# Shaping an antibody Fv against a LexA DNA-binding domain

A glycine just past the end of a helix, its backbone open to hydrogen bonding, marked this site on a LexA repressor DNA-binding domain-containing protein from Kaistia. All structures and binding outcomes here were computed, and none was checked by experiment.

Target sequence: MMHRCPCCQHEFADPEPPVGLTRVQARVLRVIKDLIAKRGFSPSYAEICAAAGMPSRSSINRVVCALHERGFINFHPGRARSISIVQQRAAA

Starting Fv: VH: QVQLQQSGAELVKPGASVKLSCKASGYTFTDKSMQWVKQRPGQGLEWIGEIYPKYGLINYNQKFKGKATLTVDTSSSTAYMQLSSLTSEDSAVYYCANITPTSAYWGQGTTLTVSS VL: DVVMTQTPLSLPVSLGDQASISCRSSQSLLNYNGNTYLHWYLQKPGQSPKLLIYKVSNRASGVPDRFSGSGSGTDFTLKISRVEAEDLGVYFCSQSGGGPMTFGGGTKLEIK

Here is the predicted structure of the unmutated complex.
Amino acid sequence: MMHRCPCCQHEFADPEPPVGLTRVQARVLRVIKDLIAKRGFSPSYAEICAAAGMPSRSSINRVVCALHERGFINFHPGRARSISIVQQRAAA
Amino acid sequence: QVQLQQSGAELVKPGASVKLSCKASGYTFTDKSMQWVKQRPGQGLEWIGEIYPKYGLINYNQKFKGKATLTVDTSSSTAYMQLSSLTSEDSAVYYCANITPTSAYWGQGTTLTVSS
Amino acid sequence: DVVMTQTPLSLPVSLGDQASISCRSSQSLLNYNGNTYLHWYLQKPGQSPKLLIYKVSNRASGVPDRFSGSGSGTDFTLKISRVEAEDLGVYFCSQSGGGPMTFGGGTKLEIK
């Protein structure tokens, strides 16, 4: 494991999540997808904070870690602009 | 079709400021980053920065921090770049552009001449 | 910042010749997502730059197949198989990937 983010350290308030995500997780994922789709590269954590209206980078780190654990993204902890969207393929 | 229409040529004195504009059409203005690029005669291209209107994200080339200020007016689909404390080194053609890893649309350029 | 070095600075050709332009980056342009963000532009006299090739080898819409790009890592090449008059101008390589975008110094393709 090259990743340092132990997602079990974070507790999330549970608003009614769309499709298995918390409201905040869904918003951050949508921002990440939009920035990658429109610009062609991963946003920085600072950009995610600004675009998603998050109060701090530590809040973003917890959400990014949760999205990774749930299989929505890959990322490299400690490396700027390393987030990618996981594409799910049906088993053949 | 994407079109980027830039403001006309400017002749300004050293020490002044100028605000260049770039009016966008043919796409939803907030869906693309607007980038600014400097080209001096006989020189290559220098990236100044970008503004992504949807989220108000701005990234500057460190070389241009304090020189350039990027803004947008989403109601008129117009991006602006203000250049301050002008010197002869700021004389150049300035382009606005929408650049992604798979496409690029450029304005026609604005010539700025800084002369006493 | 990634430094982009183009050679040659000037490339005189006769119409119909093959032309080859080199671009070298100061660090690998391979992204973690498998893409290599190296692009080529042509700027004709009095015009803005136009995208020719994106991500090393993909021709932009409307670009003739006599233009081809190749390379990997830090070394890249643009080839024009048979130069036509409309191909004359200055060619720039560029890199994009979330940091400051940077450009090569340009290669002027001109009639000898």

Binder residues carry a VH or VL prefix and are numbered sequentially along each chain; unprefixed residues belong to the target. Each round was compared with the reference, the best design up to then.

## CDR-H2 and the target helix

Round 1 introduced VH K54Y and VH Y55M, and predicted affinity was sharply lowered. VH K54 had formed a salt bridge with D34, while VH Y55 hydrogen-bonded to D34 and lay against V31, L35 and A51. The variant could not be placed reliably. Losing both the charge and that hydroxyl probably hurt, though their shares were unknown.

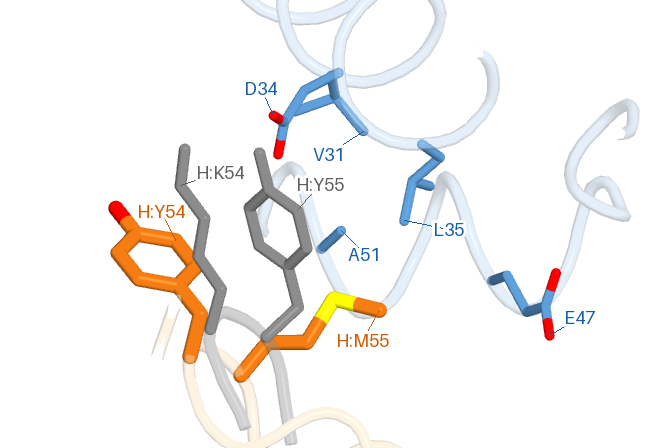
VH K54Y and VH Y55M overlaid on the earlier pose near D34 and L35, with old side chains gray, new ones orange and target residues blue. Each close-up shows one of several predicted models, with close polar atoms joined by dashes; the text follows the consensus of the predictions, so the two can differ.

Round 2 modified the binder through VH L57H, and modelled affinity fell steeply. The leucine had rested against L35 and E47. No dependable pose emerged with histidine, whose polar ring may have been a poor partner for L35.

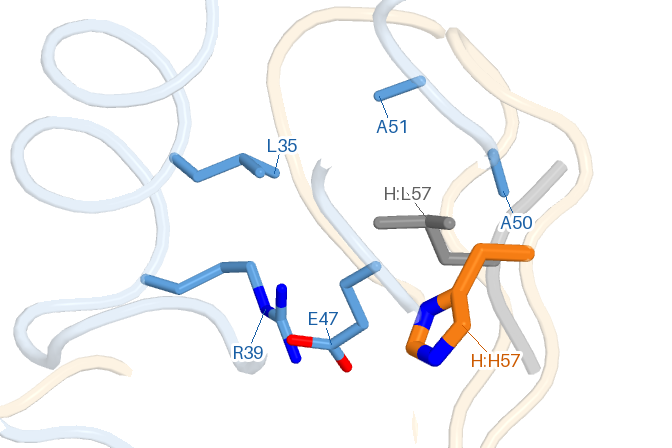
VH L57H overlaid on the earlier pose near L35, R39 and E47.

## The target loops and neighboring helix

In round 3, predicted engagement by the VL Y37N and VL S96I variant intensified. VL N37 kept the tyrosine's hydrogen bond to the G40 backbone, and VL I96 grazed R39 and F41, where serine had made no lasting contact. Nearby, VL N31 gained a bond to the G40 backbone, while VL N33 met I36 and bonded to the I83 backbone. Perhaps the smaller residue let CDR-L1 settle closer, but neither substitution was tested alone. Both were carried forward.

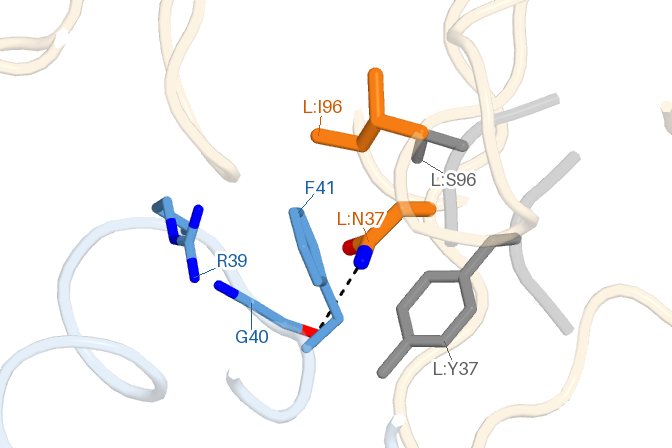
VL Y37N and VL S96I beside R39, G40 and F41.

Round 4 set VH D31N with VL Y32K against the reference, and the better predicted binder was the reference. VH position 31 only brushed K38 either way. VL Y32 had leaned on H76 and S82, whereas lysine put a positive charge near R79, plausibly trading packing for repulsion. VL N33 also switched its backbone partner from I83 to I85.

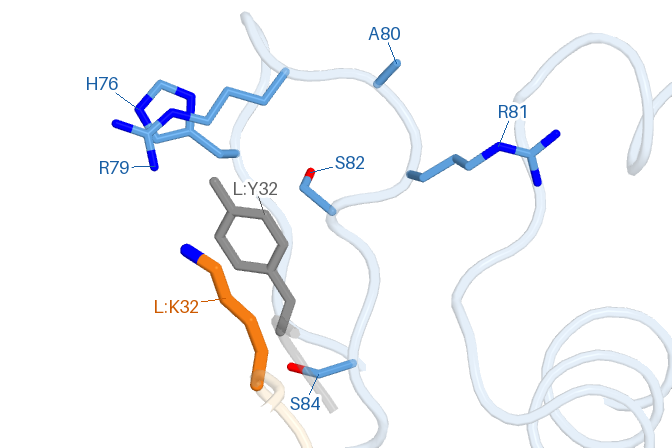
VL Y32K near H76, R79 and S82.

After VH Y52A in round 5, the binder was expected to bind more loosely. Alanine lost the tyrosine's contact with L35, probably leaving that hydrophobic side chain less covered. New packing between VL I96 and F41 did not compensate.

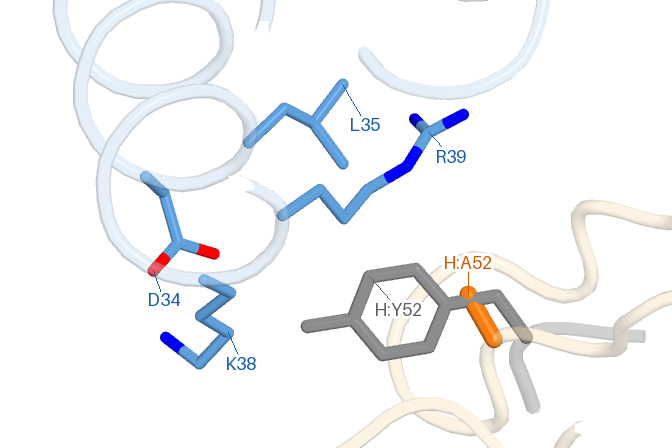
VH Y52A facing D34, L35, K38 and R39.

Round 6 combined VH Y52R with VL Y32F, and computed affinity was greatly lowered. The VH tyrosine had contacted L35, and the VL tyrosine H76 and S82; the variant had no trustworthy pose. Arginine near K38 and R39 was a plausible cause, although the missing VL hydroxyl could also have mattered.

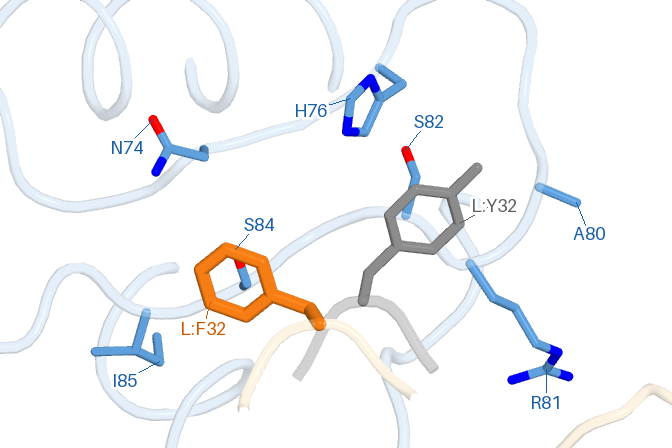
VL Y32F overlaid on the earlier pose near H76, S82 and S84.

Round 7 brought in VL N33Q and VL G97E, and predicted affinity held steady. Glutamine stayed against S84, left I36 and moved its hydrogen bond from the backbone of I83 to that of I85. Glutamate, like glycine, only skimmed F41 and R81. A new bond from the VL G98 backbone to R81 may have offset the one lost between VL N35 and G40. Neither substitution was kept.

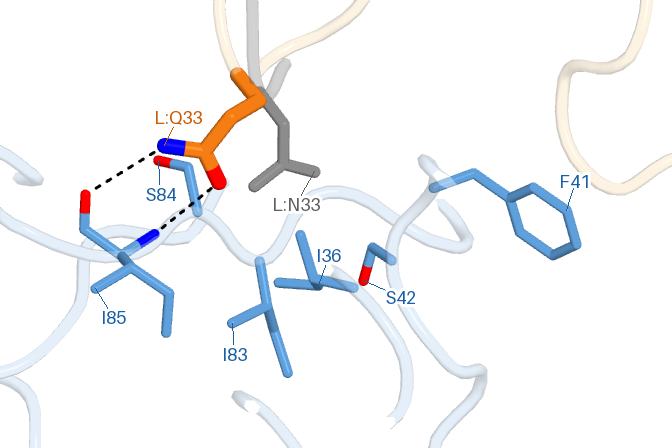
VL N33Q among I36, I83, S84 and I85.

In round 8, modelled engagement by the VH Y55W and VL N35H variant waned. Tryptophan preserved the hydrogen bond to D34 and the packing against L35 and A51, and also reached V31. Histidine lost the asparagine's bond to the G40 backbone. That loss looked the likelier cause, but the substitutions were not separated.

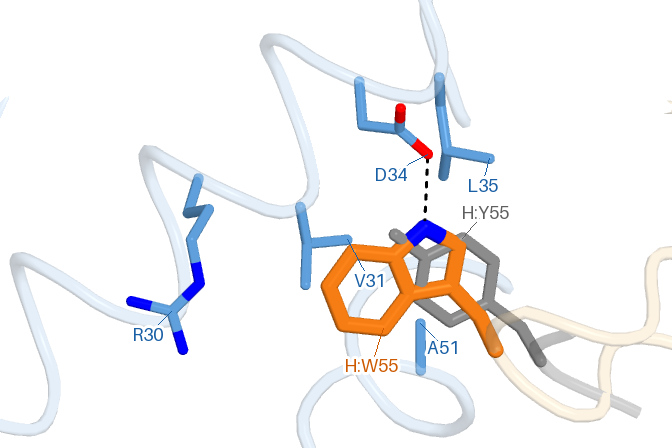
VH Y55W near V31, D34, L35 and A51.

Between the VH Y55R variant of round 9 and the reference, the predictions favored the reference by far. Arginine yielded no reliable pose. Although it might have paired with D34, it presumably could not replace an aromatic ring against L35 and A51.

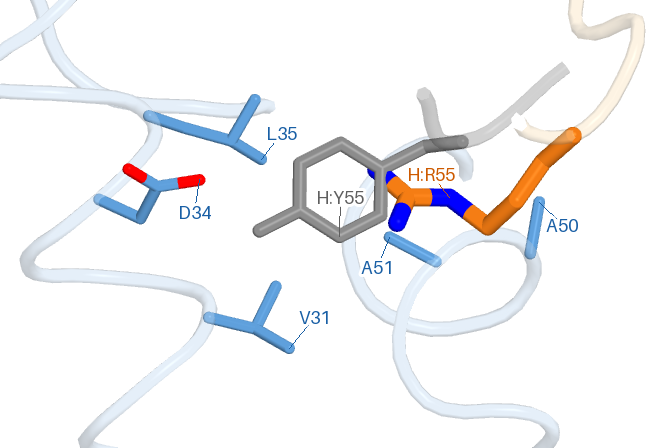
VH Y55R overlaid on the earlier pose near D34, L35 and A51.

After VL N31R and VL N33D in round 10, binding was predicted to be looser. Arginine gave up the bond to G40 for glancing contacts, and aspartate lost I36 and the bond to I83, scarcely reaching S84. VL N35 also let go of G40. Small neutral amides seemed better suited to this stretch of backbone; aspartate's side chain, for one, cannot normally donate a hydrogen bond.

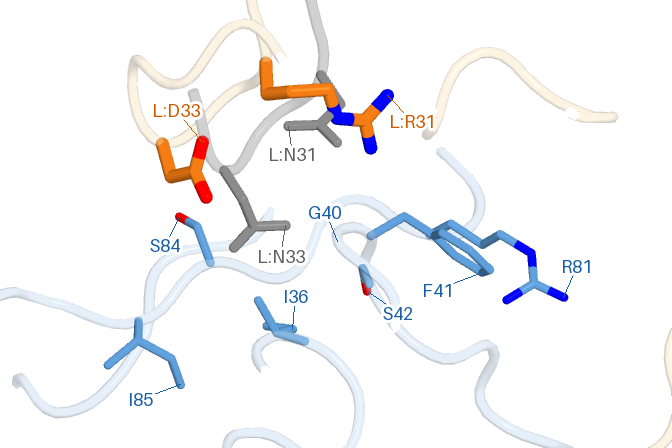
VL N31R and VL N33D near I36, G40, R81 and S84.

Round 11 paired VH P101E with VL Y32W, and predicted affinity was much lowered. The proline had nestled against K38, R39 and G40, and the tyrosine against H76 and S82. Without a credible new pose, the contacts could not distinguish lost proline packing from excess tryptophan bulk.

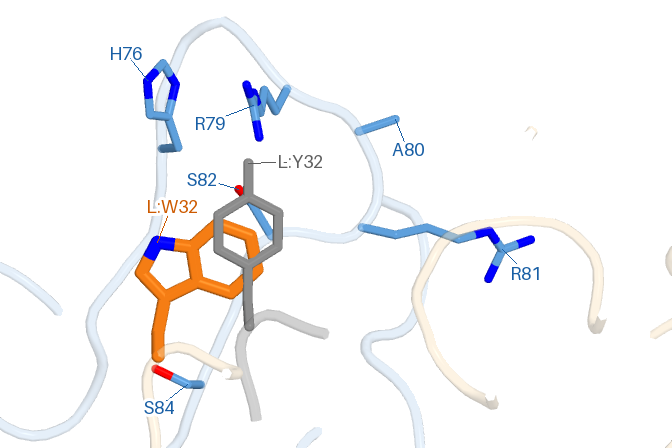
VL Y32W near H76, R79 and S82.

Round 12 altered the binder through VH Y52F, and computed affinity rose. The ring kept L35 and added K38, while VH D31 closed on K38 and VH Y55 on V31. Together with the alanine result, this suggested that the ring was useful and seated better without its hydroxyl. The variant became the reference.

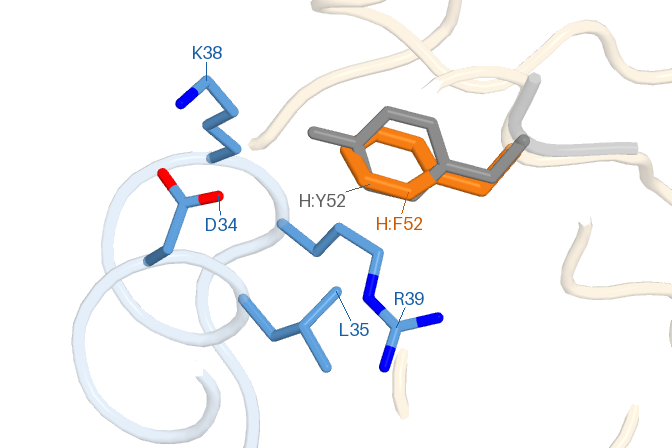
VH Y52F facing D34, L35, K38 and R39.

## The interface rim and CDR-L3

In round 13, predicted engagement by the VH K32N and VL G98L variant strengthened, and both substitutions were kept. Neither position made a persistent target contact before or after. VH F52 gained packing against R39 and VL N33 lost it against S84, so the contacts offered no clear explanation.

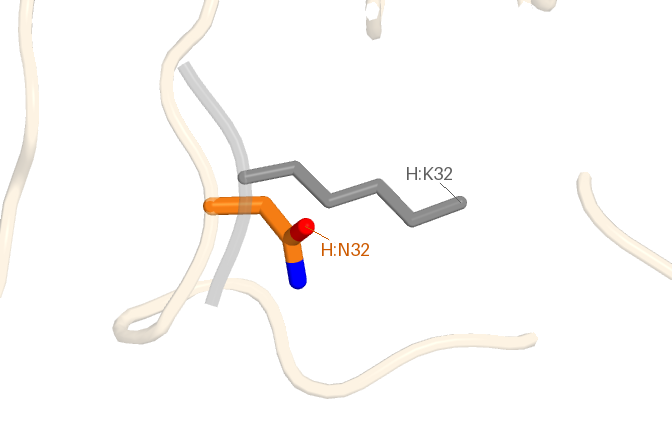
VH K32N, with no target residue close enough to draw.

Round 14 compared VL G99F with the reference, and neither was the better predicted binder. Phenylalanine reached F41 and R81, where glycine had no stable contact, and the pose shifted. The VH D31 backbone bonded to K38, VH S33 met R39 and VH N59 bonded to R81, but VH P101 came away from K38 and R39. Gains and losses apparently cancelled, and the reference stayed.

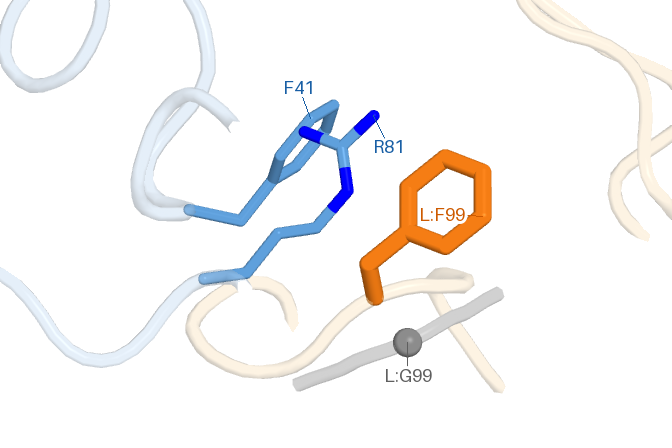
VL G99F beside F41 and R81, with the old binder overlaid on the new pose.

After VH T102Y and VL G99F in round 15, the Fv was expected to bind as before. Neither threonine nor tyrosine at VH 102 held a target contact, and the phenylalanine again met F41 and R81 in a shifted pose, with the same trade-offs. The pair was not adopted.

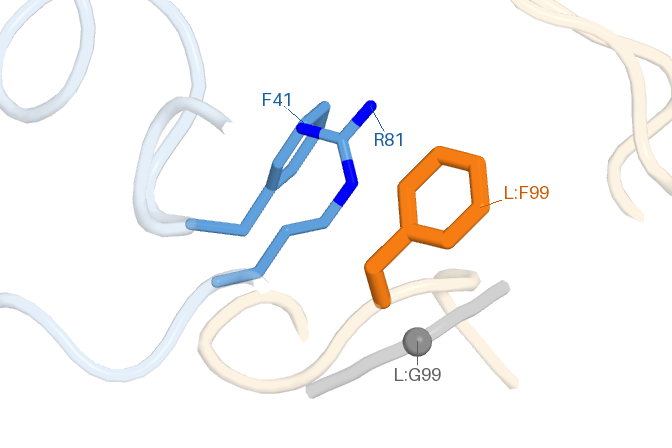
VL G99F near F41 and R81, with the old binder superimposed on this variant's pose.

Round 16 joined VL Y32S to VL G99F, and modelled affinity was neither raised nor lowered. Serine exchanged the tyrosine's packing against H76, R79 and S82 for hydrogen bonds to N74 and S84, while phenylalanine again lay against F41 and R81. In this shifted pose, polar contacts may have made up for the lost ring. The reference was unchanged.

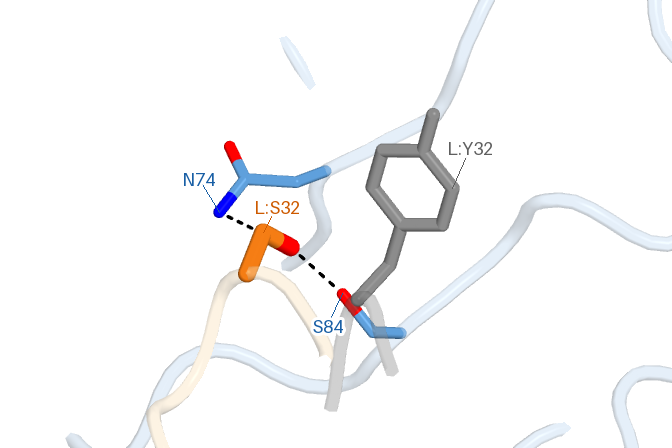
VL Y32S near N74 and S84, with the old binder overlaid on the new pose.

## The whole interface

The best design came from round 13 and was predicted to bind far better than the start. It carried VH K32N, VH Y52F, VL Y37N, VL S96I and VL G98L.

Final Fv: VH: QVQLQQSGAELVKPGASVKLSCKASGYTFTDNSMQWVKQRPGQGLEWIGEIFPKYGLINYNQKFKGKATLTVDTSSSTAYMQLSSLTSEDSAVYYCANITPTSAYWGQGTTLTVSS VL: DVVMTQTPLSLPVSLGDQASISCRSSQSLLNYNGNTNLHWYLQKPGQSPKLLIYKVSNRASGVPDRFSGSGSGTDFTLKISRVEAEDLGVYFCSQIGLGPMTFGGGTKLEIK

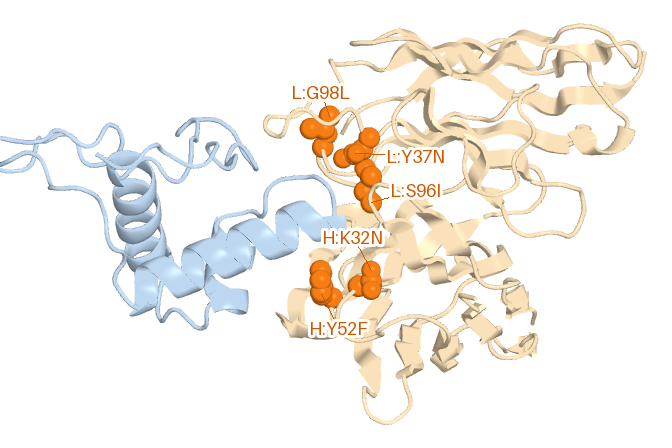
The final complex, with the target pale blue, the binder pale orange and side chains that differ from the start as orange spheres.

Along the helix, the predictions favored hydrophobic cover for L35: phenylalanine at VH 52, leucine at VH 57, and at VH 55 an aromatic residue able to hydrogen-bond to D34. Salt bridges from VH K54 to D34 and VH E50 to R39 flanked that patch, with VH P101 against the helix end.

At the loops, they favored small neutral amides that bonded to backbone, with asparagines at VL 31, 35 and 37 for G40 and at VL 33 for S42 and I83. VL Y32 and VL I96 supplied packing alongside. Extra bulk at VL 99 brought no net predicted gain. The models argued against stripping the ring from VH 52, placing arginine at VH 55 or histidine at VH 57, and, on the evidence of paired substitutions only, putting charges at VL 31 to 33.